# Nanobody variants against a HicB family protein

The target is a HicB family protein from Bacillota, with this sequence: MISSLMEYNGYHAKVEFDQEDQIFIGLVLGINDSLNFHGESVKELTQSMHDCIDNYFDYCKKIGKEPERDFHKA

Our starting nanobody, numbered sequentially along its chain, is: EVQLVESGGGLVKPGGSLRLSCAASGFDLRRYHMAWFRQAPGKEREFVSAIRYVRNLHYVDSVKGRFTISRDNAKNSLYLQMNSLRAEDTAVYYCAAGAFFTEDSYAYIYWGQGTLVTVSS

Computed backbone of the complex, before any changes:
């Protein structure tokens, strides 16, 4: 499978196209928490990624958890 | 302005059915992970069901086979069909939207006001 990488706020995500549902699906890489987002266009997908990561920070703050960062530090 | 408005709650006898609706405005629900939560008196808010992406459906074990989540993109609405209702299903049911899938209510961004479902003889 061929994937594209997106970046936001120090996170990277791979992007896959779901042919059956005709959507792009993004998965944030290098962390144990499951952060997925989706959109029907690159513009929507980009906004969804930003919302996903921003929401994750807010969530971590609410529950007293340090946000996970990419473990691979390449 | 983003709003989620639930409707369809009410009083029903055990074994009965109800269909909850959640009308979304101010955003396209297709871009979000939509979920139903419920809260019984004196209890924490509990995950009930979610629709992830287009049709990736999730249910808490206690409602599997009885509840069906669905959405209507043209009406920008989310639904929960509840069949074979039992007394333990009594709760305020909330519609929620989040930017990533989770069963933890603290992660959800937008919430409706809730609709009360009472299952009683």
């Amino acid at each position: 499978m061929i994937s594209s990488l997106m970046e936001y706020n120090g996170y990277h995500a791979k992007v896959e196209f779901d042919q059956e549902d005709q959507i792009f699906i993004g998965l944030v890489l290098g962390i144990n928490d499951s952060l997925n987002f989706h959109g029907e266009s690159v513009k929507e997908l980009t906004q969804s990624m930003h919302d996903c990561i921003d929401n994750y920070f807010d969530y971590c703050k609410k529950i007293g958890k340090e946000p996970e960062r990419d473990f691979h530090k390449a | 302005e983003v709003q989620l408005v639930e409707s369809g709650g009410g009083l029903v006898k055990p074994g009965g059915s109800l269909r909850l609706s959640c009308a979304a405005s101010g955003f396209d629900l297709r871009r979000y992970h939509m979920a139903w939560f419920r809260q019984a008196p004196g209890k924490e808010r509990e995950f009930v069901s979610a629709i992830r992406y287009v049709r990736n459906l999730h249910y808490v074990d206690s409602v599997k086979g009885r509840f069906t989540i669905s959405r209507d993109n043209a009406k920008n609405s989310l639904y929960l069909q509840m069949n074979s209702l039992r007394a333990e299903d009594t709760a305020v049911y909330y519609c929620a939207a989040g930017a990533f899938f989770t069963e933890d209510s603290y992660a959800y961004i937008y919430w409706g006001q809730g609709t009360l479902v009472t299952v009683s003889s």

Every structure we look at, and everything we call an effect on binding, is a computed prediction rather than a measurement.

## Gly98 to Ala

We begin in the nanobody's CDR3, where Gly98 to Ala is expected to enhance affinity. Both residues only graze the target's Asn55, and the binder's Ile109 loosens its contact with that asparagine, so the contacts don't explain the gain. Alanine allows a backbone less freedom than glycine does, which may steady the loop. This design becomes the parent sequence, the one we build on and compare against.

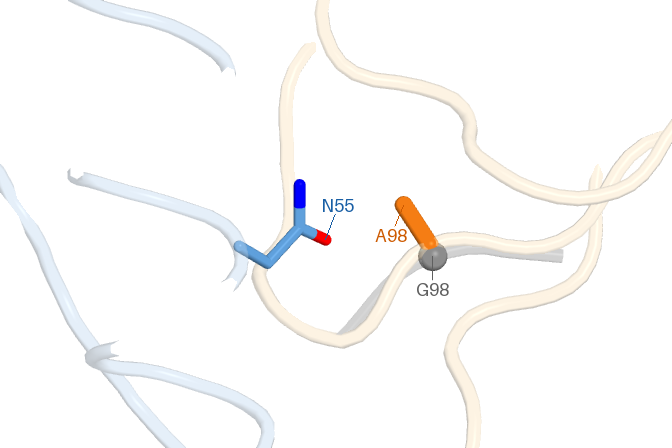
Gly98 to Ala beside target Asn55, with the old side chain in gray, the new one in orange and the target in blue. These views use one predicted model apiece and draw its polar contacts as dashes; the text goes by what most predictions agree on, which may be fewer bonds.

## Ala98 to His

At the same position, Ala98 to His is expected to reduce affinity sharply. Histidine gets no better hold on target Asn55. Meanwhile, binder Ala99 loses its backbone hydrogen bond to that residue, and binder Arg55 loses its salt bridge to target Asp21. The ring may be too bulky here, shifting how the loops sit. We keep Ala98.

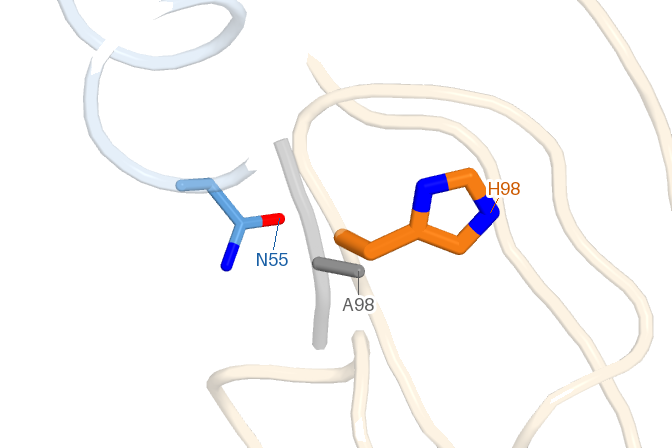
Ala98 to His, shown with target Asn55.

## Ile109 to Val

Further along CDR3, Ile109 to Val leaves predicted affinity about the same. Either side chain just brushes target Asn55, so trimming a methyl group probably removes little that matters. The parent sequence keeps isoleucine.

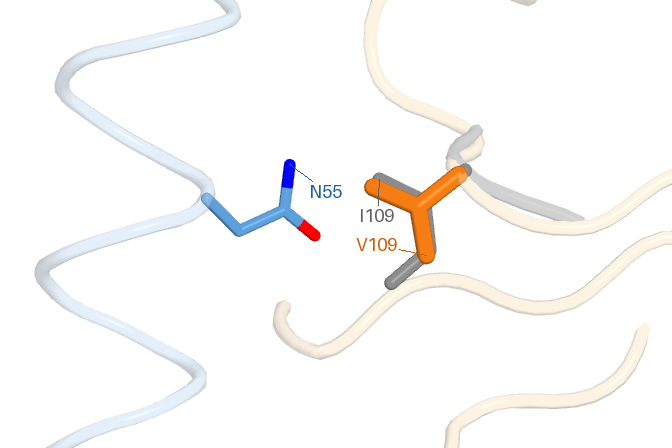
Ile109 to Val near target Asn55.

## Arg30 to Tyr

In CDR1, we expect little change in affinity from Arg30 to Tyr. Arginine forms a salt bridge with target Glu40, whereas tyrosine rests against that glutamate and hydrogen-bonds to target Glu44. The backbone's bond to target His38 survives. It looks like an even trade between ways of meeting an acidic patch, and Arg30 stays.

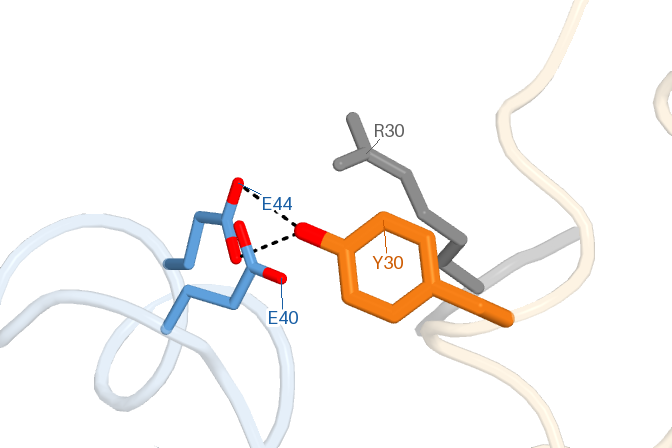
Arg30 to Tyr with the target's Glu40 and Glu44.

## Ile109 to Leu

Back in CDR3, Ile109 to Leu is expected to make no real difference to affinity. Leucine lies more fully against target Asn55 than isoleucine does, but extra hydrocarbon against a polar side chain seems to be worth little. We don't carry it forward.

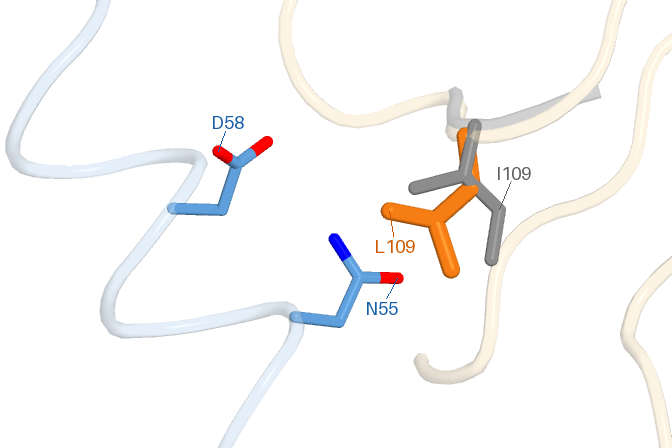
Ile109 to Leu alongside target Asn55 and Asp58.

## His33 to Val

Now take His33 to Val in CDR1, a mutation expected to enhance affinity. Histidine hydrogen-bonds to the backbone of target Asn36, while valine makes no lasting contact with the target at all.

So look at the neighbours. In the binder's CDR2, Arg52 now settles against Asn36 and bonds to both its backbone and its side chain, while Tyr53 lets go of target Ile25 and Asn36. Binder Asp28 also no longer sits near the like charge of target Glu44. The smaller valine plausibly lets the loops find a better fit along the target's strand. Val33 joins the parent sequence.

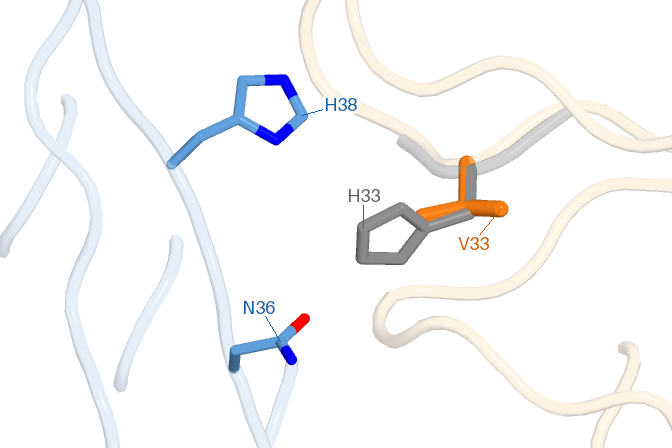
His33 to Val, with target Asn36 and His38.

## Phe100 to Asn

Changing Phe100 to Asn in CDR3 is expected to reduce affinity greatly. The phenyl ring nestles among the target's Leu35 and its helix residues Cys52, Asn55, Tyr56 and Tyr59. Of these, asparagine keeps only Leu35, and it turns to hydrogen bonding with target Ser34 and Asn36. Binder Arg52 also loses part of its hold on Asn36. Those polar bonds apparently fail to repay what this particular rearrangement costs, and Phe100 remains.

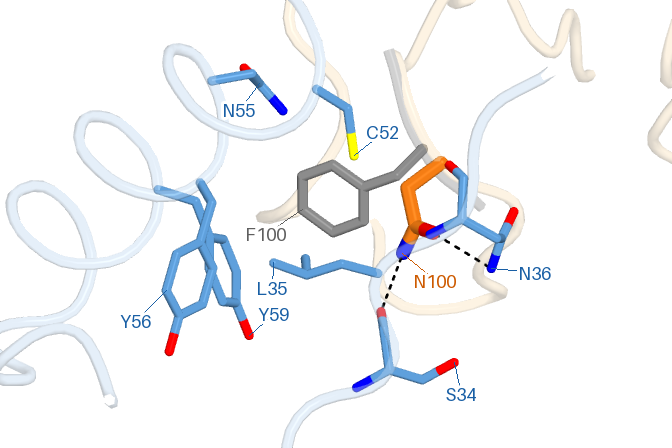
Phe100 to Asn among target Ser34, Leu35, Asn36, Cys52, Asn55, Tyr56 and Tyr59.

## Phe100 to Thr

With Phe100 to Thr, expected affinity is roughly unchanged. Threonine also gives up the ring's contacts and hydrogen-bonds to target Asn36, so losing the ring cannot be the whole story for asparagine. Here binder Ala99 gains contact with target Cys52, though it loses its bond to target Asn55, and the backbone of binder Phe101 bonds to Asn36. These gains may compensate, but the contacts don't cleanly separate the two designs. The parent sequence retains phenylalanine.

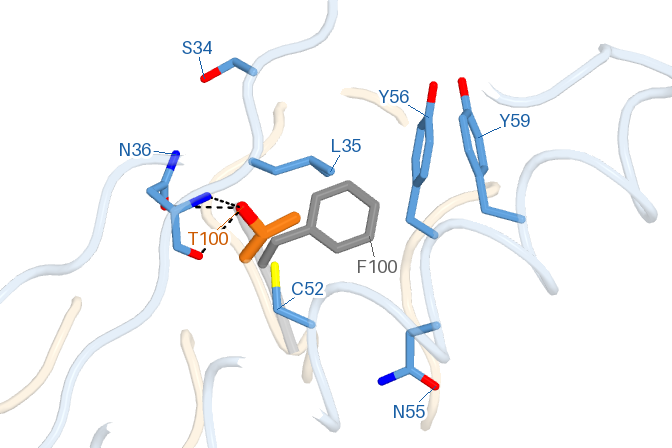
Phe100 to Thr, with target residues including Asn36, Cys52 and Asn55.

## Ile109 to Leu with Val33 present

We return to Ile109 to Leu, now in a parent sequence carrying Val33, and predicted affinity holds steady. In this setting isoleucine already leans on target Asn55, and leucine simply does the same. Ile109 is kept.

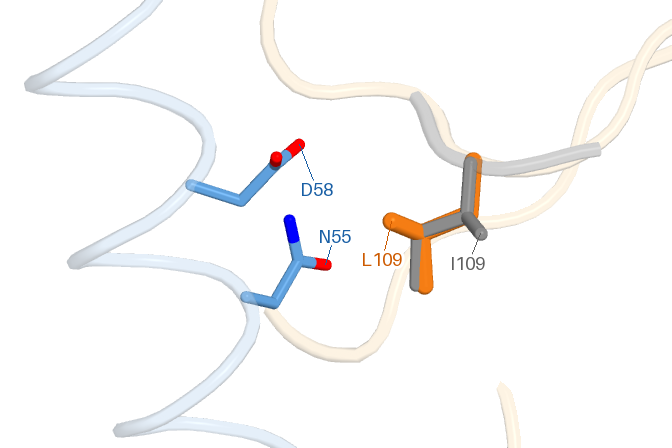
Ile109 to Leu next to target Asn55 and Asp58.

## Arg52 to Val

In CDR2, Arg52 to Val is expected to leave affinity much as it is. Arginine stretches along target Asn36, Phe37 and His38, hydrogen-bonding to the first and last. Valine offers only a backbone bond to His38. However, binder Tyr53 shifts from target Glu40 onto Ile25 and His38, which may make up the loss. We continue with Arg52.

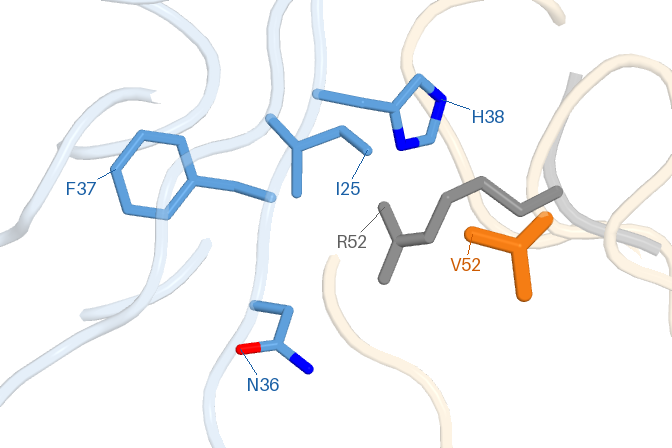
Arg52 to Val, shown with target Ile25, Asn36, Phe37 and His38.

## Leu29 to Phe

The CDR1 mutation Leu29 to Phe is expected to enhance affinity. Neither residue keeps up any contact with the target, so the effect appears indirect. Binder Arg30 gains a salt bridge to target Glu44, binder Arg55 moves its packing from target Asp21 to Glu20, and binder Ala99 meets target Cys52. Perhaps the larger ring fills space beneath CDR1 and adjusts how the loops are presented. Phe29 enters the parent sequence.

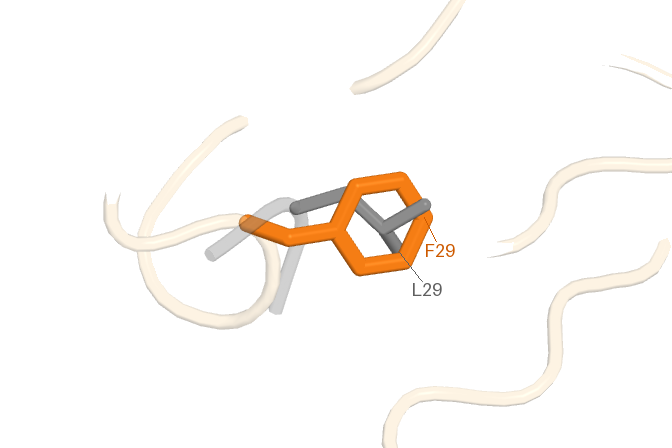
Leu29 to Phe, with no target residue near enough to be drawn.

## Val54 to His

For Val54 to His in CDR2, the prediction is essentially level affinity. Valine only skims target Asp21. With histidine, the backbone hydrogen-bonds to that loop residue, and binder Tyr53 picks up contact with target His38. A bond to a charged group must compete with water, which may be why it adds so little. Val54 stays.

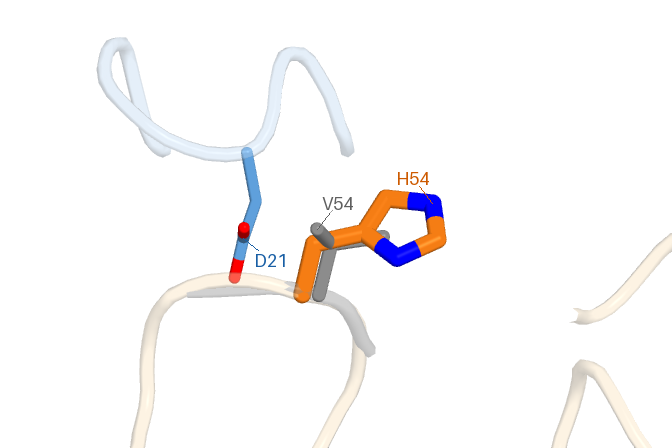
Val54 to His beside target Asp21.

## Arg52 to Tyr

Mutating Arg52 to Tyr in CDR2 is expected to reduce affinity. Tyrosine still lies against target Asn36 and Phe37, but arginine's side-chain bonds to Asn36 and His38 give way to bonds involving backbone atoms. Binder Ala99 also loses target Cys52. Since valine is tolerated, albeit in an earlier parent sequence, the likelier problem is fitting in a rigid ring rather than losing the charge. We keep arginine.

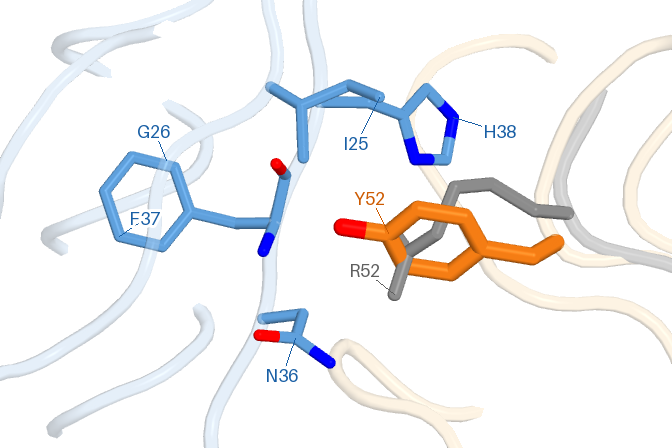
Arg52 to Tyr with target Ile25, Gly26, Asn36, Phe37 and His38.

## Tyr32 to Trp

Expected affinity hardly moves when we change Tyr32 to Trp in CDR1. Tyrosine makes glancing contact with target His38 and Asp51. Tryptophan presses more closely on Asp51, and binder Ile109 regains contact with target Asn55. More aromatic surface against a carboxylate probably offers little, and the parent sequence is unchanged.

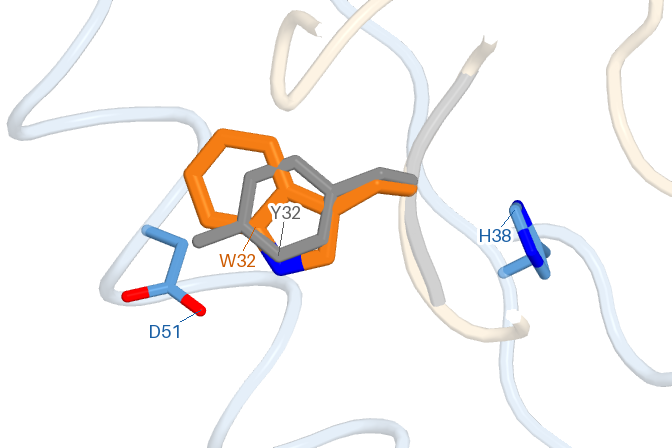
Tyr32 to Trp near target His38 and Asp51.

## Ala107 to Val

In CDR3, Ala107 to Val is expected to reduce affinity by a wide margin. Alanine sits against target Tyr59 while its backbone hydrogen-bonds to target Asn55. Valine keeps the tyrosine contact but loses the bond, and binder Arg52 no longer rests on target Asn36 and Phe37. The branched side chain may push the loop's backbone away from the target helix. Ala107 is retained.

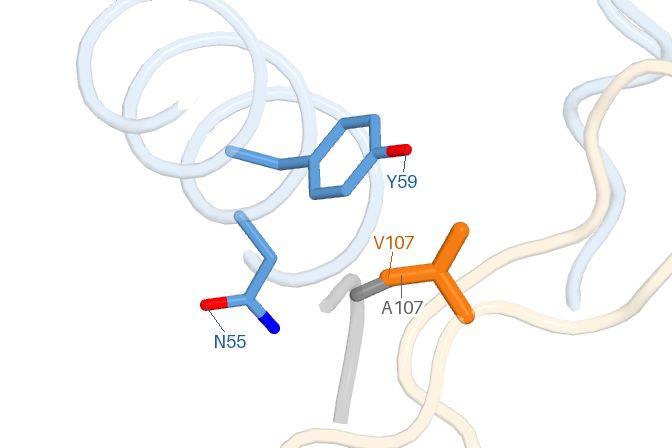
Ala107 to Val beside target Asn55 and Tyr59.

## Ala107 to Trp

Ala107 to Trp, at the same site, is expected to reduce affinity steeply. The indole reaches target Tyr56 as well as Tyr59, yet the backbones of binder residues 107 and 99 both lose their bonds to target Asn55. Binder Arg52 again loosens from the target strand. Together with valine, this suggests that a close backbone approach matters more here than added surface. Alanine stays.

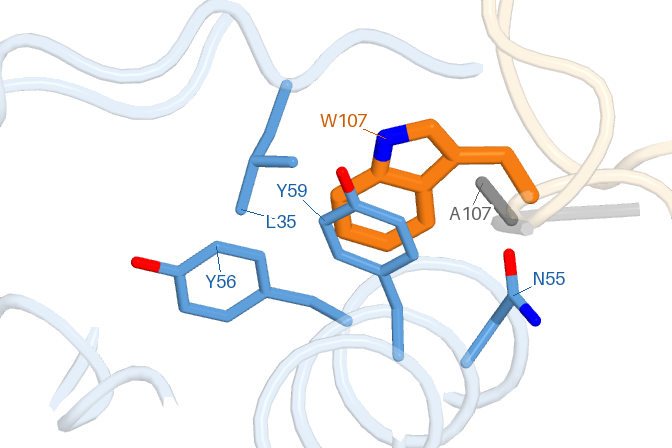
Ala107 to Trp among target Leu35, Asn55, Tyr56 and Tyr59.

## Arg52 to Trp

In CDR2, we expect Arg52 to Trp to reduce affinity. Tryptophan lies against target Ile25 and His38, without arginine's hydrogen bonds or its contact with target Asn36 and Phe37. Binder Phe101 loses its backbone bond to Asn36 and, as with tyrosine, binder Ala99 leaves target Cys52. A bulky ring here seems to disturb CDR3 as well, and the mutation is not kept.

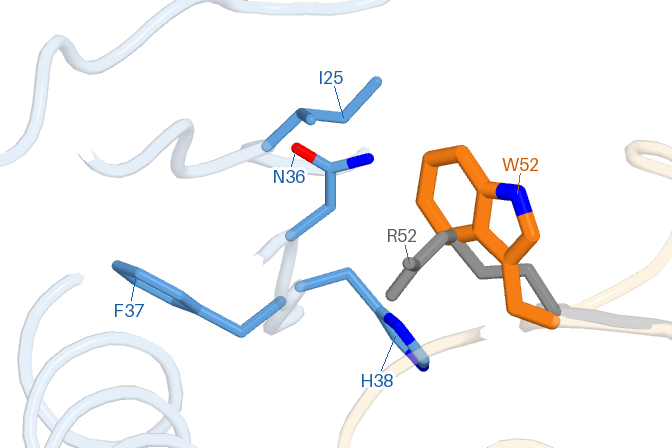
Arg52 to Trp with target Ile25, Asn36, Phe37 and His38.

## Leu29 to Phe, His33 to Val and Gly98 to Ala together

The highest-ranked design in the series carries these three mutations, which together are expected to enhance affinity greatly over the start. Its sequence is: EVQLVESGGGLVKPGGSLRLSCAASGFDFRRYVMAWFRQAPGKEREFVSAIRYVRNLHYVDSVKGRFTISRDNAKNSLYLQMNSLRAEDTAVYYCAAAAFFTEDSYAYIYWGQGTLVTVSS

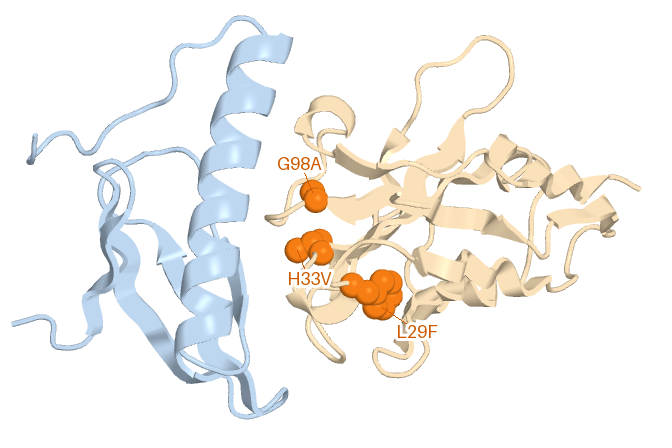
The whole final complex, with the target in pale blue, the binder in pale orange and the side chains that differ from the start as orange spheres.

So what does this target want from a binder? In the confidently predicted interface, CDR3 follows a target helix. The backbones of binder Ala99 and Ala107 bond to target Asn55, binder Phe100 covers target Leu35, Cys52 and Tyr56, and binder Asp104 and Tyr106 meet target Tyr59. In CDR1, Arg30 pairs with the target's Glu40 and Glu44, and Arg31 with its Asp51. In CDR2, Arg52 lines the target strand from Asn36 to His38, while Tyr53 and Arg55 reach the target's acidic loop around Asp21. Many of these binder positions go unvaried, so the case for their side chains rests on modelled contacts alone.

Where we can compare, the predictions favor a small alanine at binder positions 98 and 107, with Phe29 and Val33 apparently helping from behind the contact surface. They accept arginine or tyrosine at 30, arginine or valine at 52, and phenylalanine or threonine at 100, and they are indifferent to the swaps at 32, 54 and 109. They disfavor histidine at 98, asparagine at 100, large aromatic rings at 52 and added bulk at 107. Overall, they favor side chains that let the loops lie close along the target's helix and strand.